Engineer: A loop methionine, flanked in space by two prolines, marks this site on para-aminobenzoate synthase glutamine amidotransferase component II.

The target is: MLLLIDHHDSFTYNLYQYFLELHADVEVVFSENLSELAHFDYDAIVLSPGPGKPTDYPETLHFLKHFFDKKPILGICLGHQMLATFFGARVVPAPEIVHGKTSTIICQKSLLFHGLNQTFDVVRYHSLAVTSVVPPLVETAVTKDGVLMAMEHMSLPIYSVQFHPEGILSEHGHAILKNFLEVTYGKSVAL

The starting minibinder is: MKKLTKEEVVEIFKRYYNQAKSREGKNYEEFLKDLDKIKELAKKYSNVSEEVLEEAVKEFKEEVQ

In silico complex, binder last:
């Protein structure tokens, strides 16, 4: 079962539906309710998109402190920025504010992008971006003009994307999420 | 925790250099000043031995400049 931490994102339903279509069991919990979990028995953690900035969600950042080295993690948009903040990278205003436009990304080798073309189009909804990463974070995708679009931890199964794989205009959205499920469960997941 | 090979560490260092050059406007000499800090952070957060890190730094310097 996946724990999907919801940061009050208007489209958390789309992300949840993509995982259901991939036959994953998902429990959705609001960030502010994380302290109320009776026990933690999840296979992986997914950090949703959401409004604002990483420091607006101290409960999620506190939760990461206890679990970042226990389970696979996928961060999406705000969740990507939360992982950046958690590991000491800086989140700053993006060079351009983007609302529902596609960009071509150029990918590096990553299990998250396994079996995908090196370049493809993704949809973006963000005003903040991660400027640069340092260890333990490694860049895994950028736009043609150099905006960081994906990163991973150099040794833990922690991945994130600035773009929205759950957005209908993103190429390979289901395949990216399937690759994360394969990392989590150690086997091929049928579509 | 994944153990990184020397080859993987060299590739990671190349990614940090490309980031420094394209996004931070740093030349190779300026990046080399950062590389000692990057090596120390990698040692802290990974299972990579000091010997593998030193070999990777040497190979990076040979391949890039």
């Amino acid at each position: 079962m996946l724990l999907l931490i919801d940061h009050h994102d208007s489209f958390t339903y789309n992300l949840y539906q993509y995982f259901l279509e991939l036959h994953a069991d998902v429990e959705v919990v609001f960030s502010e309710n994380l302290s109320e979990l009776a026990h933690f028995d999840y296979d992986a953690i997914v950090l949703s998109p959401g409004p604002g900035k990483p420091t607006d969600y101290p409960e999620t950042l506190h939760f990461l402190k206890h679990f970042f080295d226990k389970k696979p993690i996928l961060g999406i948009c705000l969740g990507h920025q939360m992982l950046a903040t958690f590991f000491g990278a800086r989140v700053v205003p993006a060079p351009e504010i983007v609302h529902g436009k596609t960009s071509t990304i150029i990918c590096q080798k990553s299990l998250l992008f396994h079996g995908l073309n090196q370049t493809f189009d993704v949809v973006r909804y963000h005003s903040l971006a991660v400027t640069s990463v340092v260890p333990p974070l490694v860049e895994t995708a950028v736009t043609k003009d150099g905006v960081l679009m994906a990163m991973e931890h150099m040794s833990l199964p922690i991945y994130s994307v600035q773009f929205h794989p759950e957005g209908i205009l993103s190429e390979h959205g289901h395949a990216i999420l399937k690759n994360f499920l394969e990392v989590t469960y150690g086997k091929s997941v049928a579509l | 925790m994944k153990k990184l090979t020397k080859e993987e560490v060299v590739e990671i260092f190349k990614r940090y250099y490309n980031q420094a050059k394209s996004r931070e406007g740093k030349n190779y000499e300026e990046f080399l000043k950062d590389l000692d800090k990057i090596k120390e952070l990698a040692k802290k957060y990974s299972n990579v031995s000091e010997e593998v890190l030193e070999e990777a730094v040497k190979e990076f310097k040979e391949e890039v400049q």

Analyst: Every structure and binding outcome here is computed, not measured. The binder has 65 residues, so any higher number belongs to the target. Each round modifies the parent, the best design so far.

Engineer: Round 1 is I12V/S22R. I12 touches the target's V138 and M154, while S22 has no steady partner. What happens?

Analyst: It comes out far ahead in the prediction and becomes the parent. V12 keeps both contacts. R22 takes over R23's salt bridge to E139 and hydrogen-bonds to G146's backbone. Arginine's reach and charge plausibly help, though neither swap is isolated.

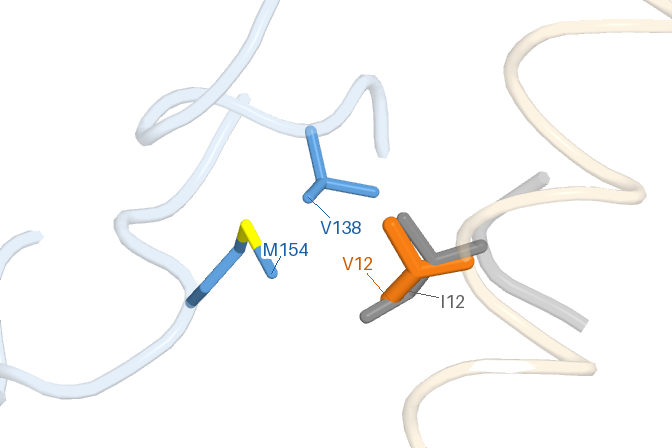
I12V beside V138 and M154, with the old side chain gray, the new one orange and target residues blue. Each close-up shows one of several predicted models, with close polar atoms joined by dashes; the discussion ignores those that don't recur across predictions.

Engineer: And E11F/L41Y/N47E? E11 has no stable contact, L41 rests on V134 and P135, and N47 makes a backbone hydrogen bond with S155.

Analyst: These swaps are expected to enhance affinity, and all carry forward. In a shifted pose, F11 meets K109, Y41 covers P135, P136 and M154, and R15 pairs with E152, while E47 leaves S155. Broader aromatic packing may outweigh that loss.

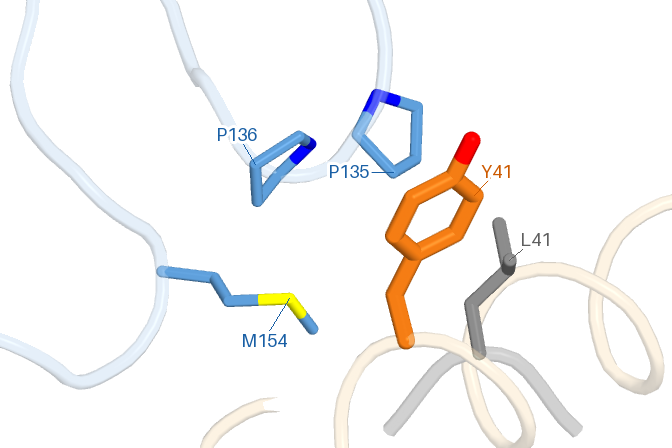
L41Y near P135, P136 and M154, with the old binder overlaid on the new pose.

Engineer: What about Y45S/S46L? Y45 nestles among F68, F87, P136 and H153, and S46 hydrogen-bonds to S155.

Analyst: The prediction puts it far behind the parent, with no reliable pose. Serine probably cannot fill that ring-lined pocket, and leucine lacks a hydroxyl for S155.

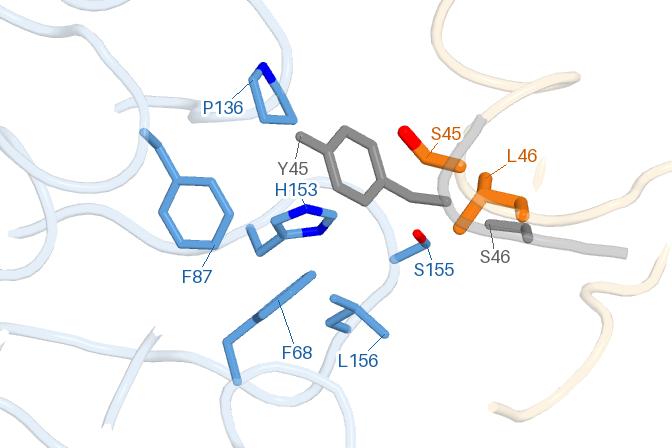
Y45S/S46L overlaid on the parent's pose, near F68, F87, P136, H153 and S155.

Engineer: Q19R/R22H? Q19 hydrogen-bonds to the backbones of V133 and E139, while R22 now engages Q108 and E139.

Analyst: Affinity is expected to drop sharply. R19 forms a salt bridge with E139 but lacks the backbone bonds, and H22 finds no steady partner. Relocating the charge apparently cannot replace that network.

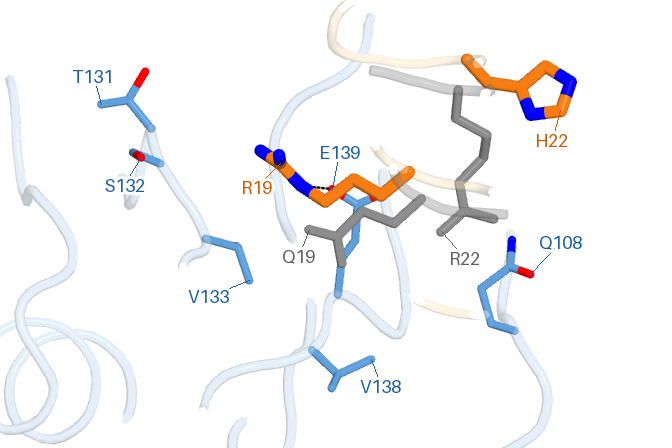
Q19R/R22H with Q108, V133 and E139.

Engineer: How does R15L/I38M fare? R15 bonds to K109's backbone, lies against V138 and pairs with E152. I38 only grazes P135 and M154.

Analyst: It lands far behind in the prediction, without a dependable pose. Leucine can make neither of R15's polar interactions, a likely cost, although M38 may contribute.

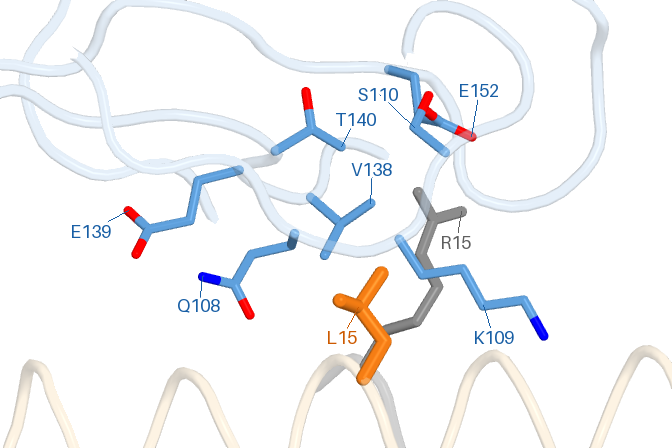
R15L placed on the parent's pose, near K109, V138 and E152.

Engineer: Take R23H/Y45M. R23 touches S132, pairs with E139 again and bonds to G146's backbone. Y45 occupies its pocket.

Analyst: A large reduction in affinity is expected, and the binder's placement is uncertain. Histidine is shorter than arginine and mostly neutral, while methionine lacks a flat ring, so either could be responsible.

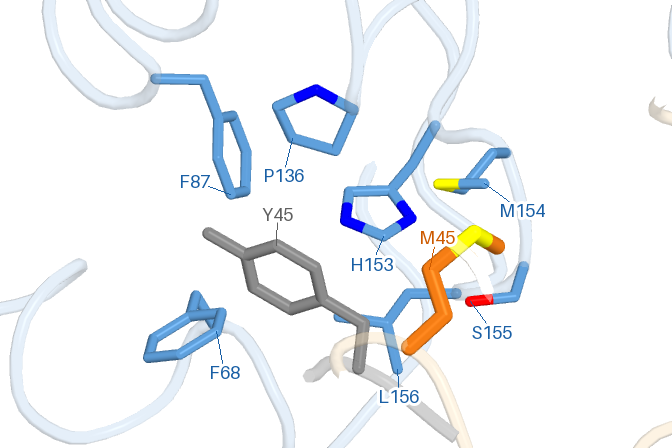
Y45M superposed on the parent's pose, among F68, F87, P136 and H153.

Engineer: What of R15Q/Y41W? R15 links K109 and E152, and Y41 spans both prolines and M154.

Analyst: This one comes out behind in the prediction. The pose shifts, with Q15 keeping V138 and bonding to E139's backbone, and W41 touching only P135. The lost salt bridge and narrower packing may both matter.

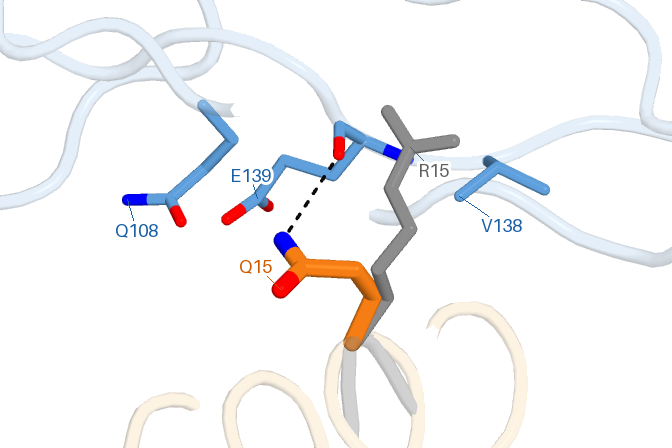
R15Q near Q108, V138 and E139, with the old binder overlaid on the new pose.

Engineer: F11A/R22K? F11 leans on K109, and R22 joins Q108 and E139.

Analyst: The pair is expected to reduce affinity greatly. A11 has no lasting contact, and K22 merely brushes V142. Lysine keeps the charge but perhaps misses arginine's forked hydrogen-bonding tip, and losing the ring could hurt too.

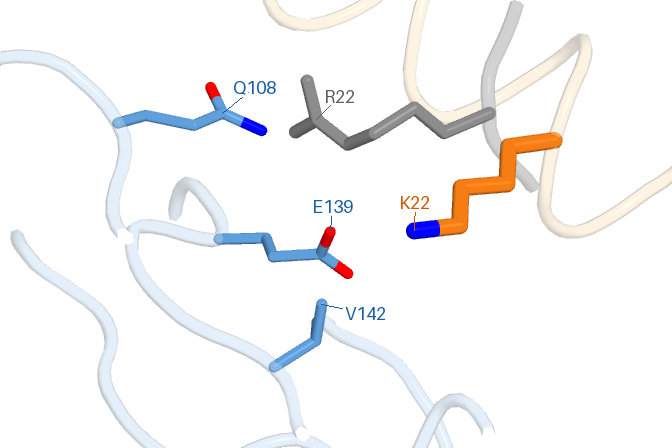
R22K with Q108, E139 and V142.

Engineer: Next is K2S/Y16F/Q19M. K2 skims S155. Y16 lies across P135, L137, V138 and M154, bonding to the backbones of P136 and L137. Q19 bonds to those of V133 and E139.

Analyst: It falls far behind in the prediction. S2 gains a bond to S155's backbone, but F16 and M19 pack without hydrogen bonds, and R22 leaves Q108. This stretch of target backbone seems to need polar partners as well as cover.

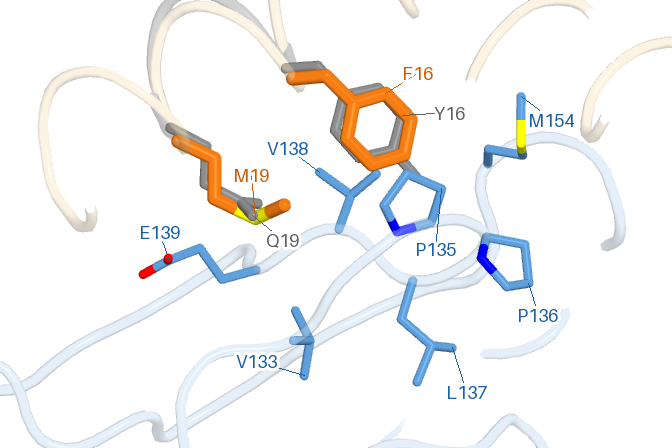
Y16F/Q19M along V133, P136, L137, V138 and E139.

Engineer: And F11M/R15N/R23K? F11 contacts K109, R15 holds K109 and E152, and R23 holds E139 and G146.

Analyst: Expected affinity is much reduced. M11 keeps K109, but in a shifted pose N15 bonds to E139's backbone and K23 to T131's. Giving up two salt bridges is a plausible cause.

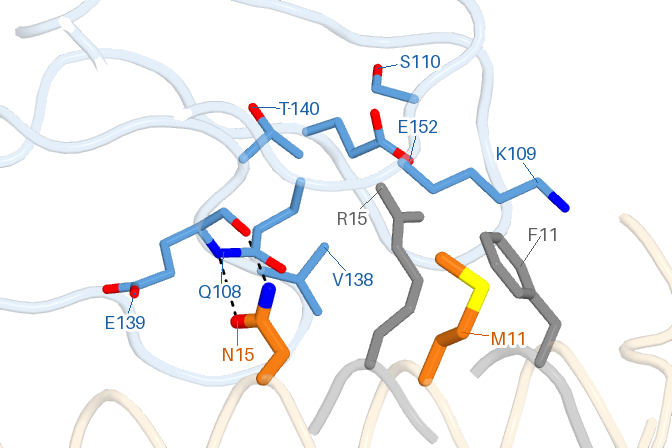
R15N/F11M near K109, V138, E139 and E152.

Engineer: What does L4I/F11L do? L4 sits against S155, and F11 against K109.

Analyst: In the prediction it trails far behind. I4 hardly reaches S155, L11 only grazes L191, and R22 loses its Q108 bond. Side-chain shape may matter here, since both swaps remain hydrophobic.

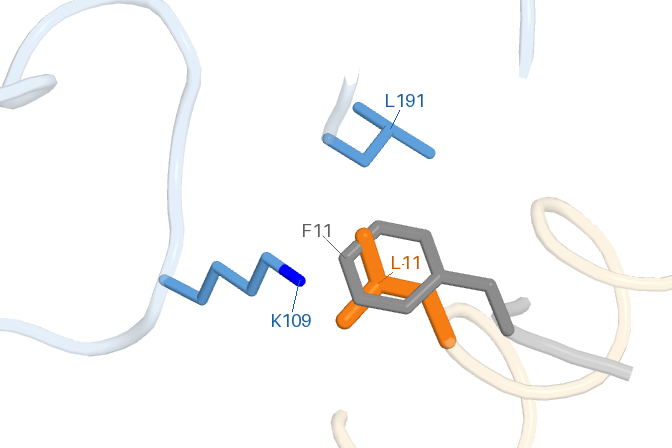
F11L with K109 and L191.

Engineer: R22I/R23D? Both arginines pair with E139.

Analyst: That is expected to reduce affinity steeply, and no trustworthy pose emerges. Removing two positive charges and adding a negative one probably turns attraction to E139 into repulsion.

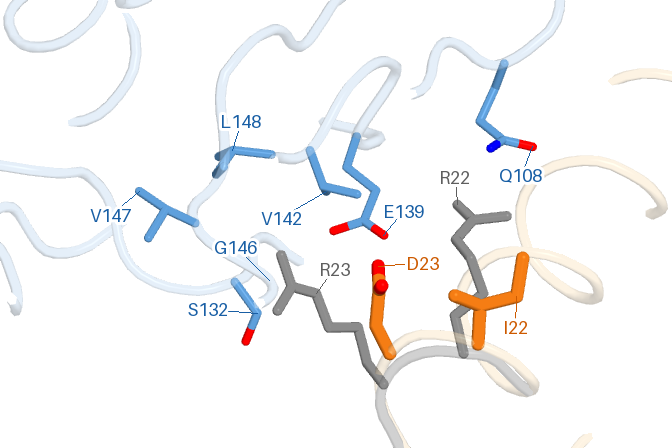
R22I/R23D set on the parent's pose, near Q108, E139 and G146.

Engineer: Consider F11M/R22I/Y41W. F11 meets K109, R22 meets Q108 and E139, and Y41 covers the prolines and M154.

Analyst: The prediction leaves it far behind. M11 retains K109, I22 just skims V142, and W41 keeps only P135. Isoleucine cannot form the salt bridge, and the larger ring again seems a poorer fit, but their costs cannot be separated.

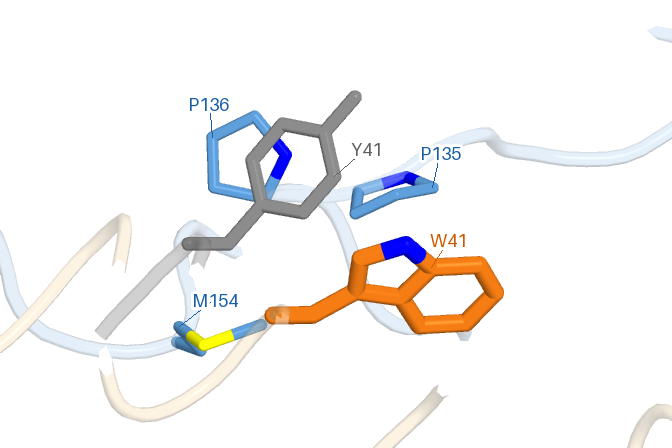
Y41W beside P135, P136 and M154.

Engineer: How about Y16E/S46G? Y16 packs around V138 and bonds to target backbone, while S46 bonds to S155.

Analyst: Much lower affinity is expected, with no settled pose. Glutamate would put charge on a largely nonpolar patch, and glycine may loosen the binder's loop.

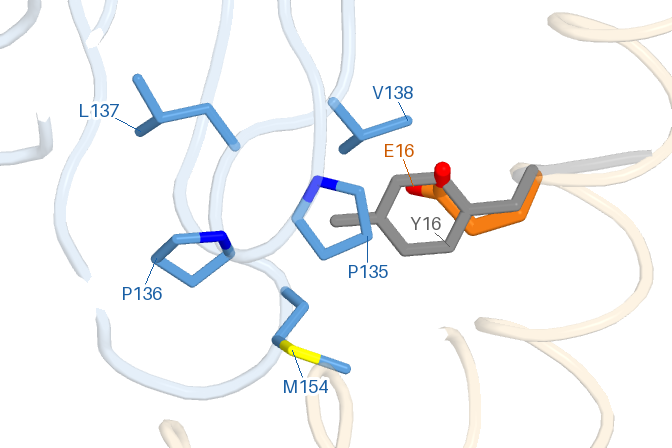
Y16E overlaid on the parent's pose, near P135, L137, V138 and M154.

Engineer: R15K/I38M/Y41R? R15 engages K109 and E152, I38 lightly touches P135 and M154, and Y41 covers those two plus P136.

Analyst: It comes out far behind in the prediction and cannot be placed reliably. Lysine may not bridge both of R15's partners, and arginine may suit the prolines less than a ring does.

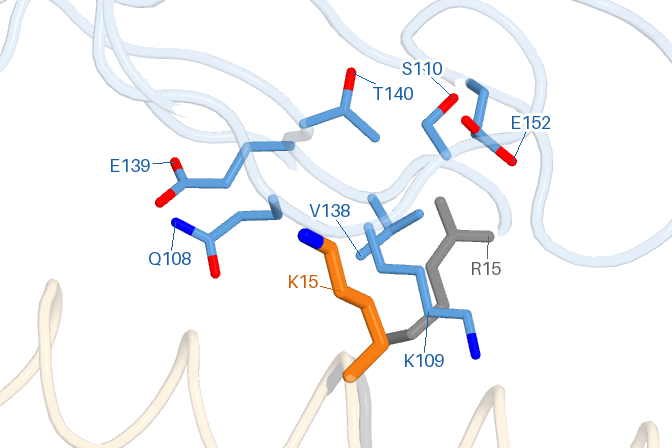
R15K on the parent's pose, near K109, V138 and E152.

Engineer: And L4A/R15M? L4 touches S155, while R15 lies on V138 between its polar partners.

Analyst: These swaps are expected to reduce affinity substantially, leaving the pose unresolved. Methionine can mimic arginine's stalk but not its charged tip, and alanine probably offers S155 less surface.

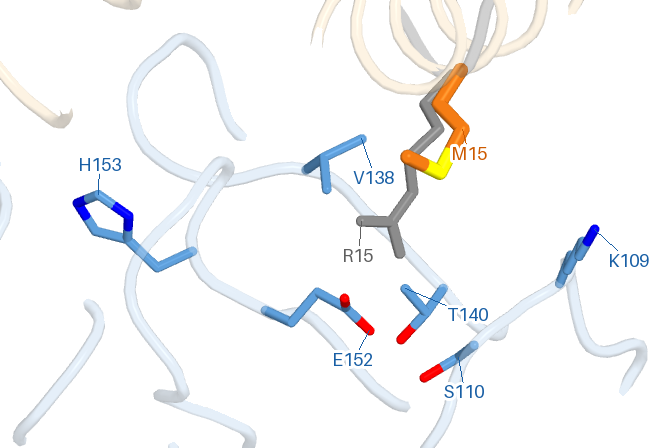
R15M superposed on the parent's pose, beside K109, V138 and E152.

Engineer: What about N27S/A42L? N27 has no regular target contact, and A42 scarcely reaches M154.

Analyst: It comes out ahead in the prediction and becomes the parent. L42 packs against M154, F11 adds L191, and S27 still has no steady partner. Fuller cover of the methionine is the likelier explanation, though an indirect effect of S27 remains possible.

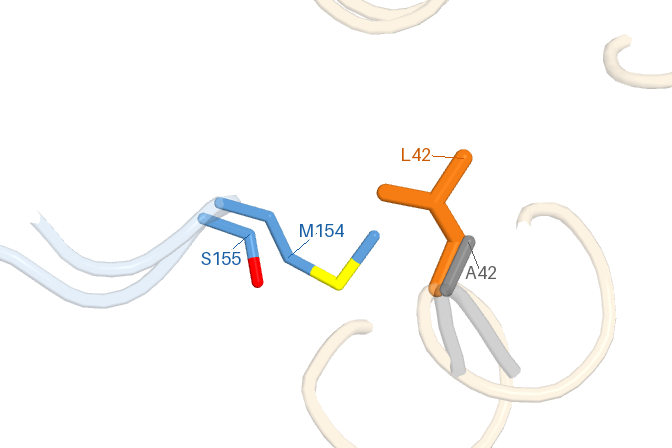
A42L beside M154 and S155.

Engineer: R23K/Y45F? R23 pairs with E139 and bonds to G146's backbone. Y45 contacts F68, F87, P136 and H153.

Analyst: The swaps are expected to reduce affinity. F45 keeps all those neighbors and K23 keeps the salt bridge, but the G146 bond disappears, as does Q19's packing against E139. Those losses may explain it, though tyrosine's hydroxyl could also matter.

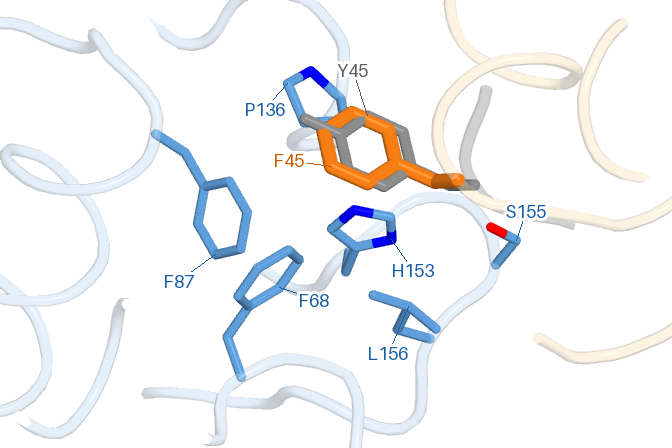
Y45F among F68, F87, P136 and H153.

Engineer: Which design is best overall?

Analyst: The one carrying E11F/I12V/S22R/N27S/L41Y/A42L/N47E. It comes out far ahead of the start in the prediction, with a confidently modelled interface.

Its sequence is: MKKLTKEEVVFVFKRYYNQAKRREGKSYEEFLKDLDKIKEYLKKYSEVSEEVLEEAVKEFKEEVQ

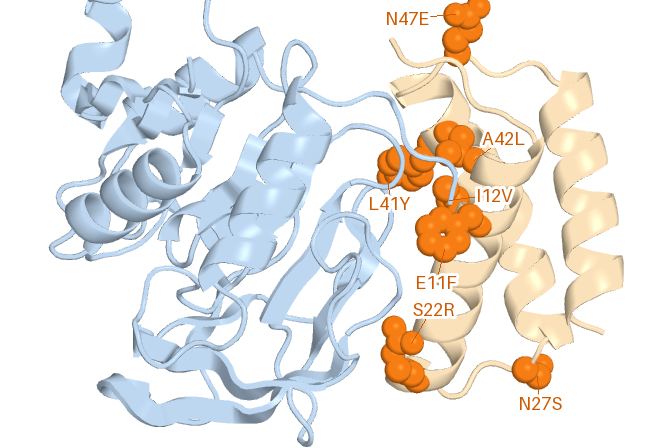
The final complex, with the target pale blue, the binder pale orange and side chains that differ from the start as orange spheres.

Engineer: So what does this target want from a binder?

Analyst: On the binder's first helix, the predictions favor arginines at 15, 22 and 23, each combining a salt bridge to the target's E152 or E139 with a nearby hydrogen bond. They also favor Y16 and Q19 as partners for target backbone, and F11 against K109 and L191. On the second helix, they favor Y41 over the prolines, L42 against M154, and a ring at 45 beside F68 and F87.

They disfavor replacing those arginines, even with lysine, stripping the hydrogen-bonding groups from 16 and 19, putting acids at 16 or 23, removing the rings at 11 or 45, and enlarging 41 to tryptophan. Because the swaps all come in groups, each single-position preference remains an inference.